Today's target is the thioredoxin-like fold domain-containing protein from a bacterium, and a small helical protein is designed to bind it.

Target sequence: MSSNNKSLDDYEVTMLVLDGCGHCADAKEKLKDRIASGKIKIGNLSNDESARKLAALHNVKGAPTLILKDKTTNFTEACNISPDGKRAVCKHNKVDL

Starting binder, our first template: NLNASFKELKKMMQFAGNLFNNVEKKLTSEKLKEKAFEEFQKLQNAFKEVEKTGASKKSKRRFLKQFKIFIKEMKKLLKAN

Folding the sequences together gives this model.
């Protein structure tokens, strides 16, 4: 039994983005199915105060950034999107997207 | 207390996750942050055993003990910060 392995469905996932950000546009395209299904939510730093508060809480310095919140424990961390768009790479976790 | 329900244990685990998020943010060194995470992982593993065993008496006892240790260690790390 692989109950210790975590998947994307074990997390609430938010992609923090900025208006006019080319890397954000690239990330949205690579992850468009996840966004369309609701598995990844968009938080727009340019016009959404809750997204800005979330970025401040996690000391986010750039966009795009993924925020992964563990549904069981509420443990939360900011993560980079791998260059191929297939993983969230965090300090403590790597999660297939 | 071993009479705690699974719902109560889950709330304790969520409280611990929120506490860990806050403590890690306040810690000034990576070594202190790593030590905090190691203690958090021990607690997560104890909770996984609660889930796996259907909240058996042994798994609940281990989780409750580890929860108290986790709280003490977070306070200790903040004081050492």

Everything I show is computed, not measured: the structures are predicted, and each effect is judged from the predicted binding interface.

## K25->A

We begin on helix 1 of the binder. K25 lies against L57, a leucine in a helix of the target. The change trims that long, charged side chain down to a methyl group.

With K25->A installed, the binder is predicted to prove a far superior binder, and this mutant becomes the template.

A25 now only grazes target L57. Nearby, the binder's Q14 gains a hydrogen bond to the backbone of target K71 and contact with T73, and N21 gains a hydrogen bond to T76. The binder's E24, though, loses its salt bridge to target K91 and its hydrogen bond to H92. A likely reason for the gain is that a charged lysine is poor company for a greasy leucine.

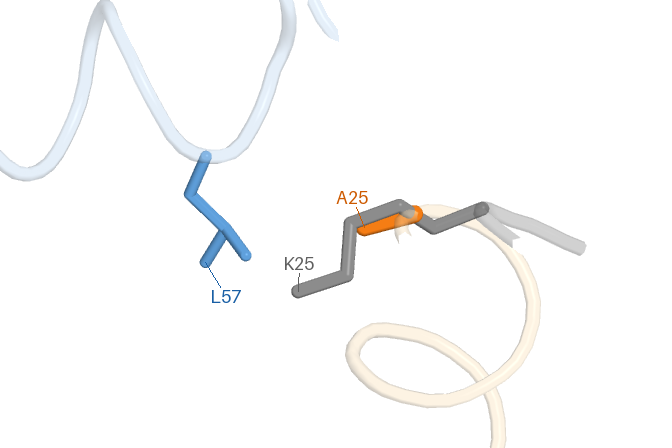
Close-up of K25->A, with the old side chain in gray, the new one in orange and target residue L57 in blue. Throughout, dashed lines are the polar contacts of just the one model drawn; the text goes by what most predictions agree on, which may be fewer bonds.

## K26->A

One position along, K26 has no lasting contact with the target. The change is again lysine to alanine.

K26->A is likely, relative to the template, to be neutral for binding the target. The template stays as it is.

A26 touches nothing on the target either, which fits the flat result. What does move is the binder's E24, which recovers both its salt bridge to target K91 and its hydrogen bond to H92. Those contacts return without any predicted benefit, so they may matter less than they look.

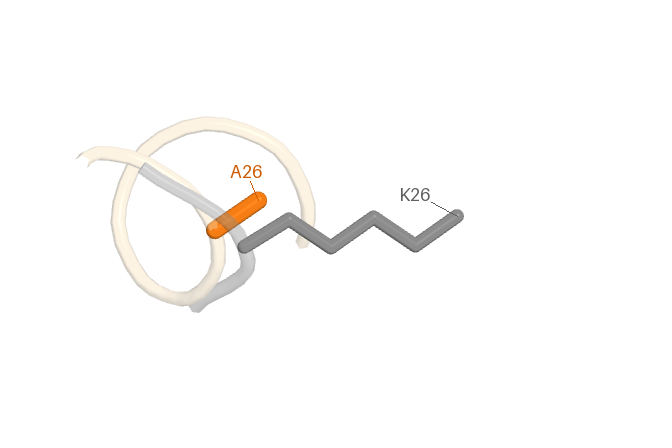
Close-up of K26->A, where no target residue is close enough to be drawn.

## K33->A

Now to helix 2 of the binder. K33 also lacks a lasting target contact, and it too becomes alanine.

Here K33->A is examined, and predicted binding to the target is essentially unaffected by it. We keep the template.

A33 just brushes target K91. Around it, the acids trade places: the binder's E30 lets go of K91, while E24 picks up K91 and H92. One negative charge seems able to stand in for the other here, which may be why the result is level.

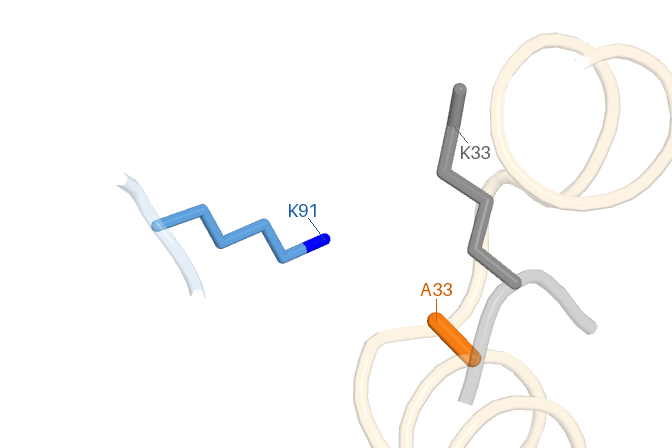
Close-up of K33->A, with target residue K91.

## E30->F

E30, on helix 2, holds a salt bridge to target K91, a lysine in a loop. The change replaces the acid with a phenylalanine.

With E30->F installed, the binder is expected to prove an inferior binder, so the template stands.

F30 finds no lasting contact on the target. E24 does form a salt bridge to K91, but that doesn't rescue the mutant. The likely problem is that a neutral aromatic ring cannot pair with lysine's positive charge as glutamate does.

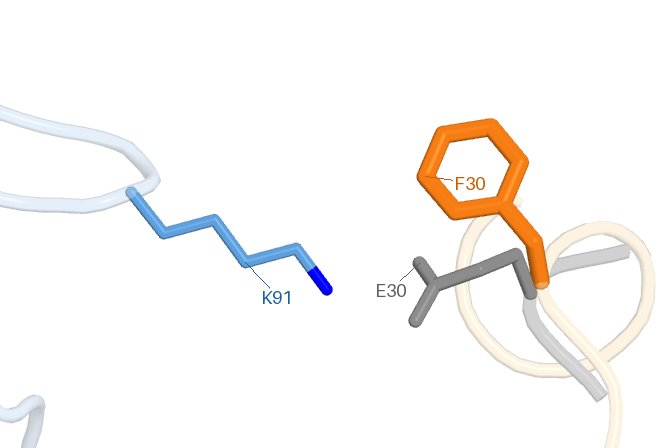
Close-up of E30->F, with target residue K91.

## Q14->F

Back on helix 1, Q14 is busy. Its side chain hydrogen-bonds to the backbone of target K71, it lies against T73 and N74, and its own backbone hydrogen-bonds to N74. The change puts phenylalanine there.

Q14->F is likely, relative to the template, to be strongly detrimental to binding the target. The template is unchanged.

F14 still rests on target N74, but the hydrogen bonds and the T73 contact are gone, and the binder's N18 loses its contact with N74 as well. Phenylalanine's side chain has no hydrogen-bonding group, so it cannot replace what the glutamine offers this polar stretch.

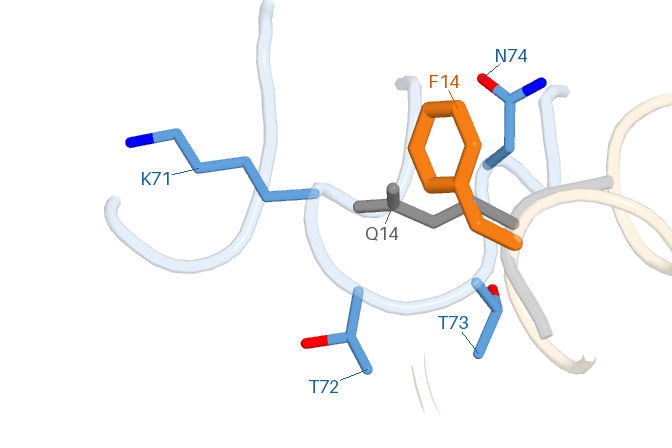
Close-up of Q14->F, with target residues K71, T72, T73 and N74.

## K48->F

K48 sits on helix 2 and makes no lasting target contact in the template. Here it becomes phenylalanine.

Here K48->F is examined, and binding to the target is predicted to be diminished by it. We don't carry it forward.

Curiously, the mutant gains contacts: F48 settles against M1, the target's first residue, and the binder's E24 forms a salt bridge to K91. Nothing in those contacts explains the decline. They do show that an extra greasy contact isn't automatically a useful one.

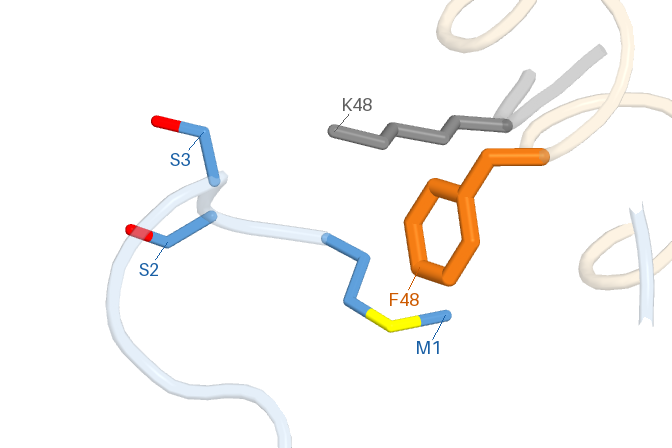
Close-up of K48->F, with target residues M1, S2 and S3.

## K33->M with F37->H

This mutant carries two changes on helix 2. K33, without a lasting contact, becomes methionine. F37, which nestles against target F75 and H92, becomes histidine.

With K33->M and F37->H installed, the binder is modelled to prove a far inferior binder. The template remains.

M33 merely brushes target K91, and H37 keeps H92 but loses F75. Histidine is smaller and more polar than phenylalanine, so the lost contact with F75 may well contribute. Still, the two changes came together, and this mutant can't divide the blame between them.

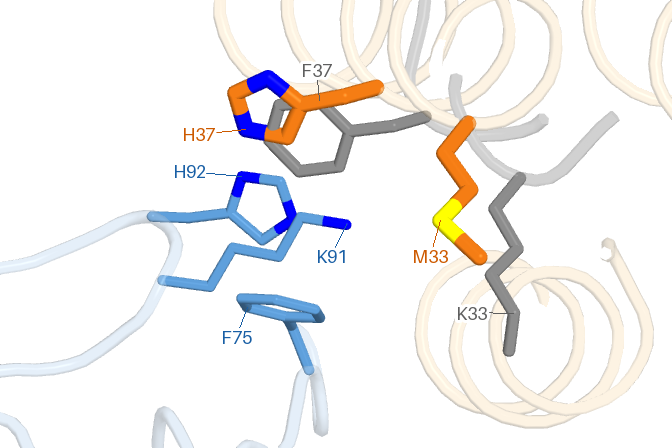
Close-up of K33->M and F37->H, with target residues F75, K91 and H92.

## G17->A with F37->L

Another pair. G17, on helix 1, passes close to target T73, N74 and F75, and it becomes alanine. F37, with its contacts to F75 and H92, becomes leucine.

G17->A with F37->L is likely, relative to the template, to be highly detrimental to binding the target, and the template holds.

The prediction doesn't settle on a trustworthy placement for this binder, so there are no new contacts to interpret. Alanine adds bulk at a close approach, and leucine removes an aromatic ring; either could hurt, and we can't yet say which does.

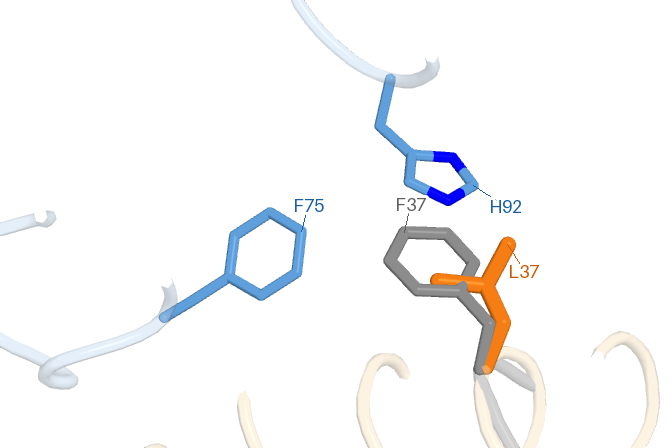
Close-up of F37->L, laid onto the earlier design's pose, with target residues F75 and H92.

## E30->I

We return to E30 and its salt bridge to target K91. This time the replacement is isoleucine, greasy but not aromatic.

Here E30->I is examined, and predicted binding to the target is diminished by it. The template stays.

I30 makes no lasting contact. The binder's E24 recovers both K91 and H92, but its K33 now sits near target K91, positive beside positive. As with phenylalanine, the likely loss is the negative charge at position 30.

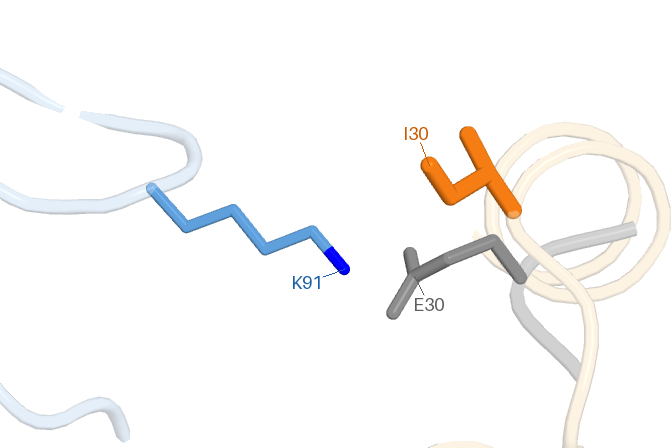
Close-up of E30->I, with target residue K91.

## M13->N

M13, near the start of helix 1, lies against target T73. The change gives it a shorter, polar side chain, asparagine.

With M13->N installed, the binder is expected to prove an inferior binder. No new template.

N13 only skims target T72 and T73. The binder's Q44 moves onto T73, while Q14 loses its contact there. Asparagine is shorter and more polar than methionine, so it probably covers this threonine less well.

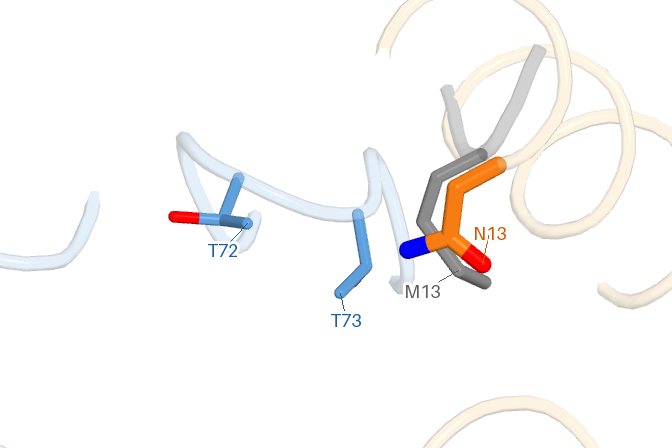
Close-up of M13->N, with target residues T72 and T73.

## F37->E

Now F37 changes alone. In the template it covers target F75 and H92; here it becomes glutamate.

F37->E is likely, relative to the template, to be detrimental to binding the target. We keep the phenylalanine.

E37 gains a salt bridge to target K91 and stays against H92, but it gives up F75. A charged side chain is a poor partner for a phenylalanine, and the new salt bridge apparently doesn't make up for that.

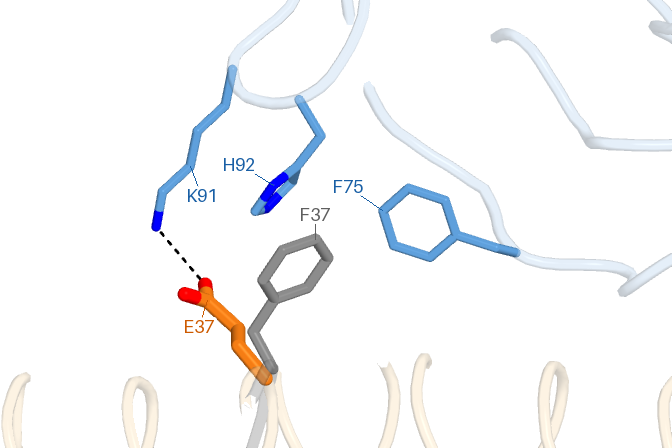
Close-up of F37->E, with target residues F75, K91 and H92.

## G17->S

G17 also gets its own test. It makes only slight contact with target T73, N74 and F75, and the change is to serine.

Here G17->S is examined, and binding to the target is predicted to be greatly diminished by it. The template is untouched.

Once more the model can't place the binder reliably, so no contacts can be read. Serine is small, but glycine has no side chain at all, and the likely trouble is simply a lack of room. That makes G17->A a plausible culprit in the earlier pair, though not a proven one.

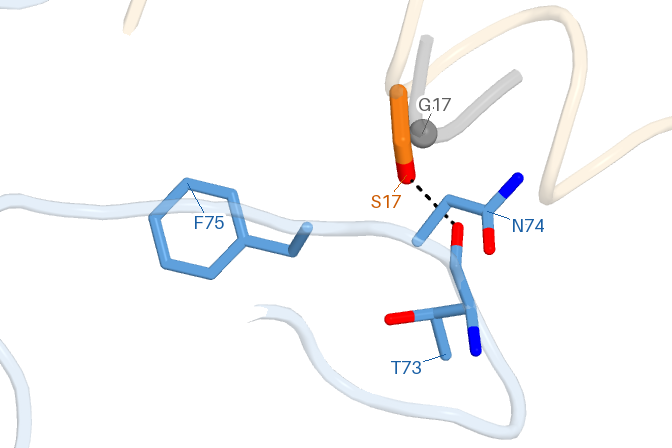
Close-up of G17->S, with target residues T73, N74 and F75.

## Q14->P

Q14 again, with its hydrogen bonds to target K71 and N74 and its contacts with T73 and N74. The change is to proline.

With Q14->P installed, the binder is predicted to prove an inferior binder, and the template continues.

P14 has only glancing contact with target T72, T73 and N74. The backbone of the binder's G17 gains a hydrogen bond to the backbone of T73, and F40 reaches T73, but F47 lets go of T72. Like phenylalanine, proline lacks the side-chain amide that reaches K71, which probably costs it.

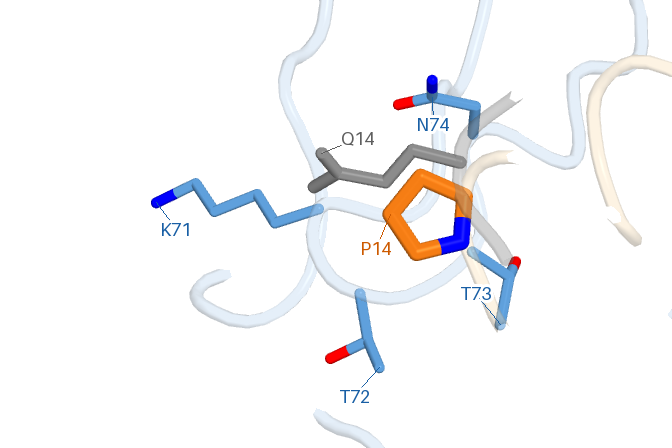
Close-up of Q14->P, with target residues K71, T72, T73 and N74.

## F20->M

F20, in the middle of helix 1, lies against F75 on a target strand. The change swaps the ring for methionine's flexible chain.

F20->M is likely, relative to the template, to be beneficial for binding the target. This mutant, which also keeps K25->A, is the new template.

M20 rests on the same F75, so the contacts don't explain the improvement. All we can say is that methionine is also greasy, and so still suits an aromatic neighbor.

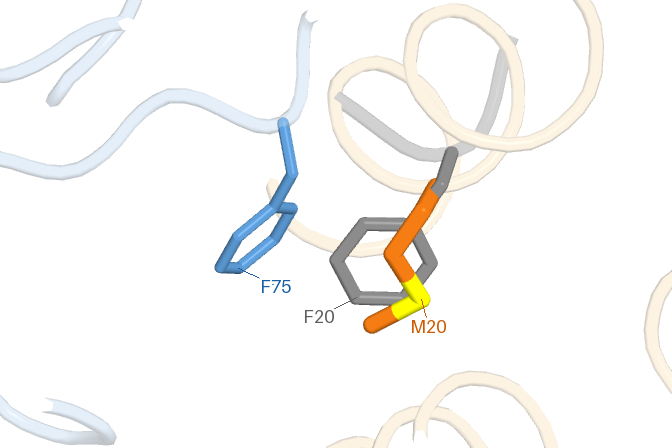
Close-up of F20->M, with target residue F75.

## N18->D with E24->R

Two changes on helix 1. N18 hydrogen-bonds to target N74 and lies against it; it becomes aspartate. E24, which has no lasting contact in the template but has repeatedly found K91, becomes arginine, reversing its charge.

Here N18->D and E24->R are examined together, and predicted binding to the target is enhanced by the pair. Both are carried forward in a new template.

D18 keeps the contacts with N74. R24 hydrogen-bonds to target H58 and to the backbone of T76. Arginine's long, hydrogen-bonding side chain plausibly helps, but the pair alone can't tell us how much each change contributes.

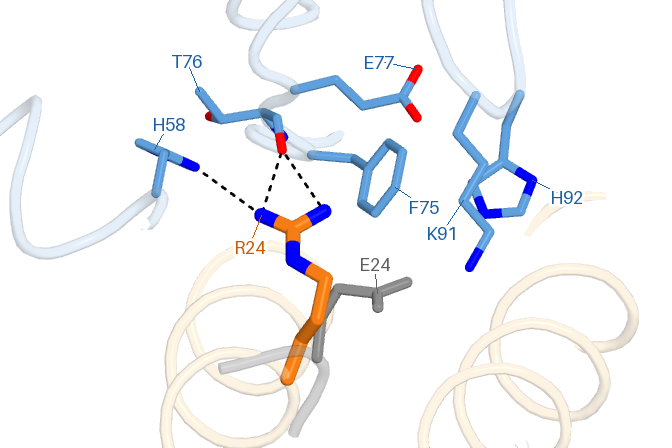
Close-up of E24->R, with target residues H58, F75, T76, E77, K91 and H92.

## N21->T

N21 hydrogen-bonds to the backbone of target N74 and T76, bonds again to T76 itself, and lies against F75 and T76. The change is to threonine.

With N21->T installed, the binder is expected to prove an equivalent binder. The template stays.

T21 keeps only the hydrogen bond to the backbone of T76. Elsewhere, the binder's G17 gains a backbone-to-backbone hydrogen bond with T73, and R24 leaves H58 to lie against F75. Threonine is still small and polar, and these gains may offset the losses.

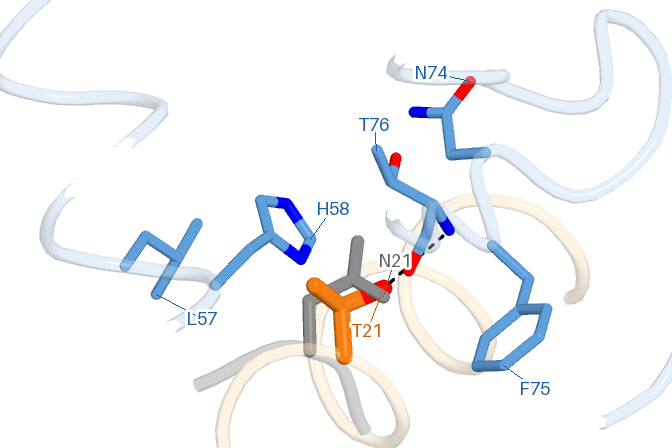
Close-up of N21->T, with target residues L57, H58, N74, F75 and T76.

## Q14->N with N21->W

Both of these polar positions change at once. Q14, bonded to the backbone of target K71 and resting on T73 and N74, becomes asparagine. N21, with its bonds to N74 and T76, becomes tryptophan.

Q14->N with N21->W is likely, relative to the template, to be severely detrimental to binding the target. We leave the template alone.

The model gives no dependable placement, so there are no contacts to compare. Tryptophan is far bulkier than asparagine and may not fit, but the shorter side chain at position 14 could matter too.

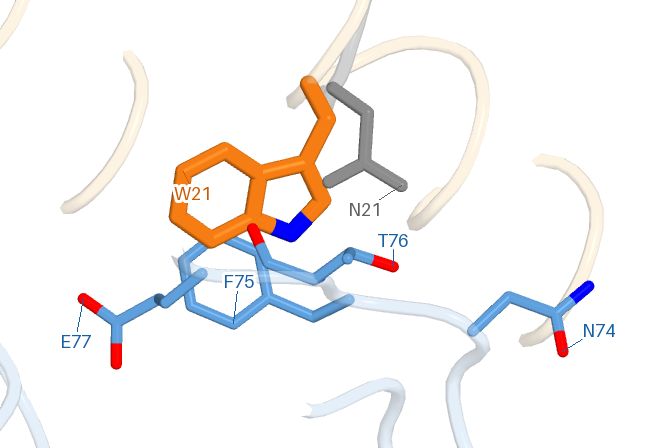
Close-up of N21->W, laid onto the earlier design's pose, with target residues N74, F75, T76 and E77.

## R24->M

Finally, R24, with its hydrogen bonds to target H58 and the backbone of T76, becomes methionine.

Here R24->M is examined, and binding to the target is predicted to be diminished by it. The template is kept.

M24 only skims H92, and both hydrogen bonds disappear. Methionine is long but uncharged and can't replace them, so the arginine does seem to earn its place.

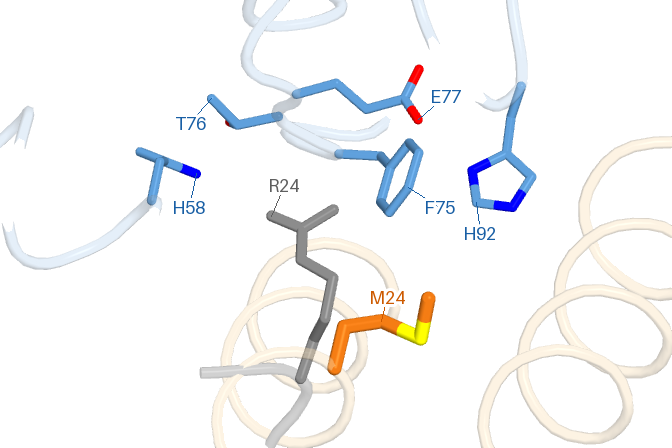
Close-up of R24->M, with target residues H58, F75, T76, E77 and H92.

## What this target wants from a binder

The best design overall is the mutant with N18->D and E24->R, built on K25->A and F20->M. It is predicted to bind far better than the starting binder.

Final binder sequence: NLNASFKELKKMMQFAGDLMNNVRAKLTSEKLKEKAFEEFQKLQNAFKEVEKTGASKKSKRRFLKQFKIFIKEMKKLLKAN

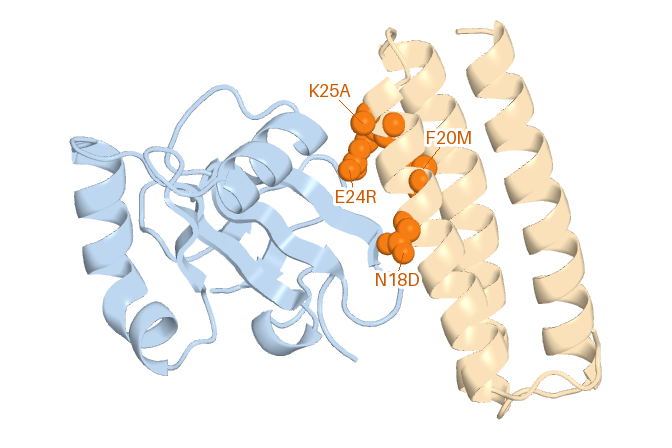
The whole final complex, with the target in pale blue, the binder in pale orange and the side chains that differ from the start as orange spheres.

The predictions favor a binder that covers target F75 with greasy side chains. At position 20 methionine does better than phenylalanine. At position 37 phenylalanine is the safest choice: glutamate alone is worse, while histidine and leucine fail only in company with other changes. M13 extends the greasy surface to T73, where asparagine falls short.

Along the target's K71 to T76 stretch, they favor polar side chains that reach the backbone. Q14 looks hard to replace, and N21 tolerates threonine. Tryptophan there remains doubtful, since it was tried only alongside Q14->N. D18 keeps its bond to N74, but its own contribution is unknown.

Near the edge, the predictions favor an acid at position 30, facing K91, and arginine at position 24, reaching H58 and T76. At position 25, small alanine beats lysine beside L57.

As for what to avoid, leave G17 without a side chain, don't bury a charge against F75, and don't count on added contacts alone: K48->F gains them and is still predicted to be worse.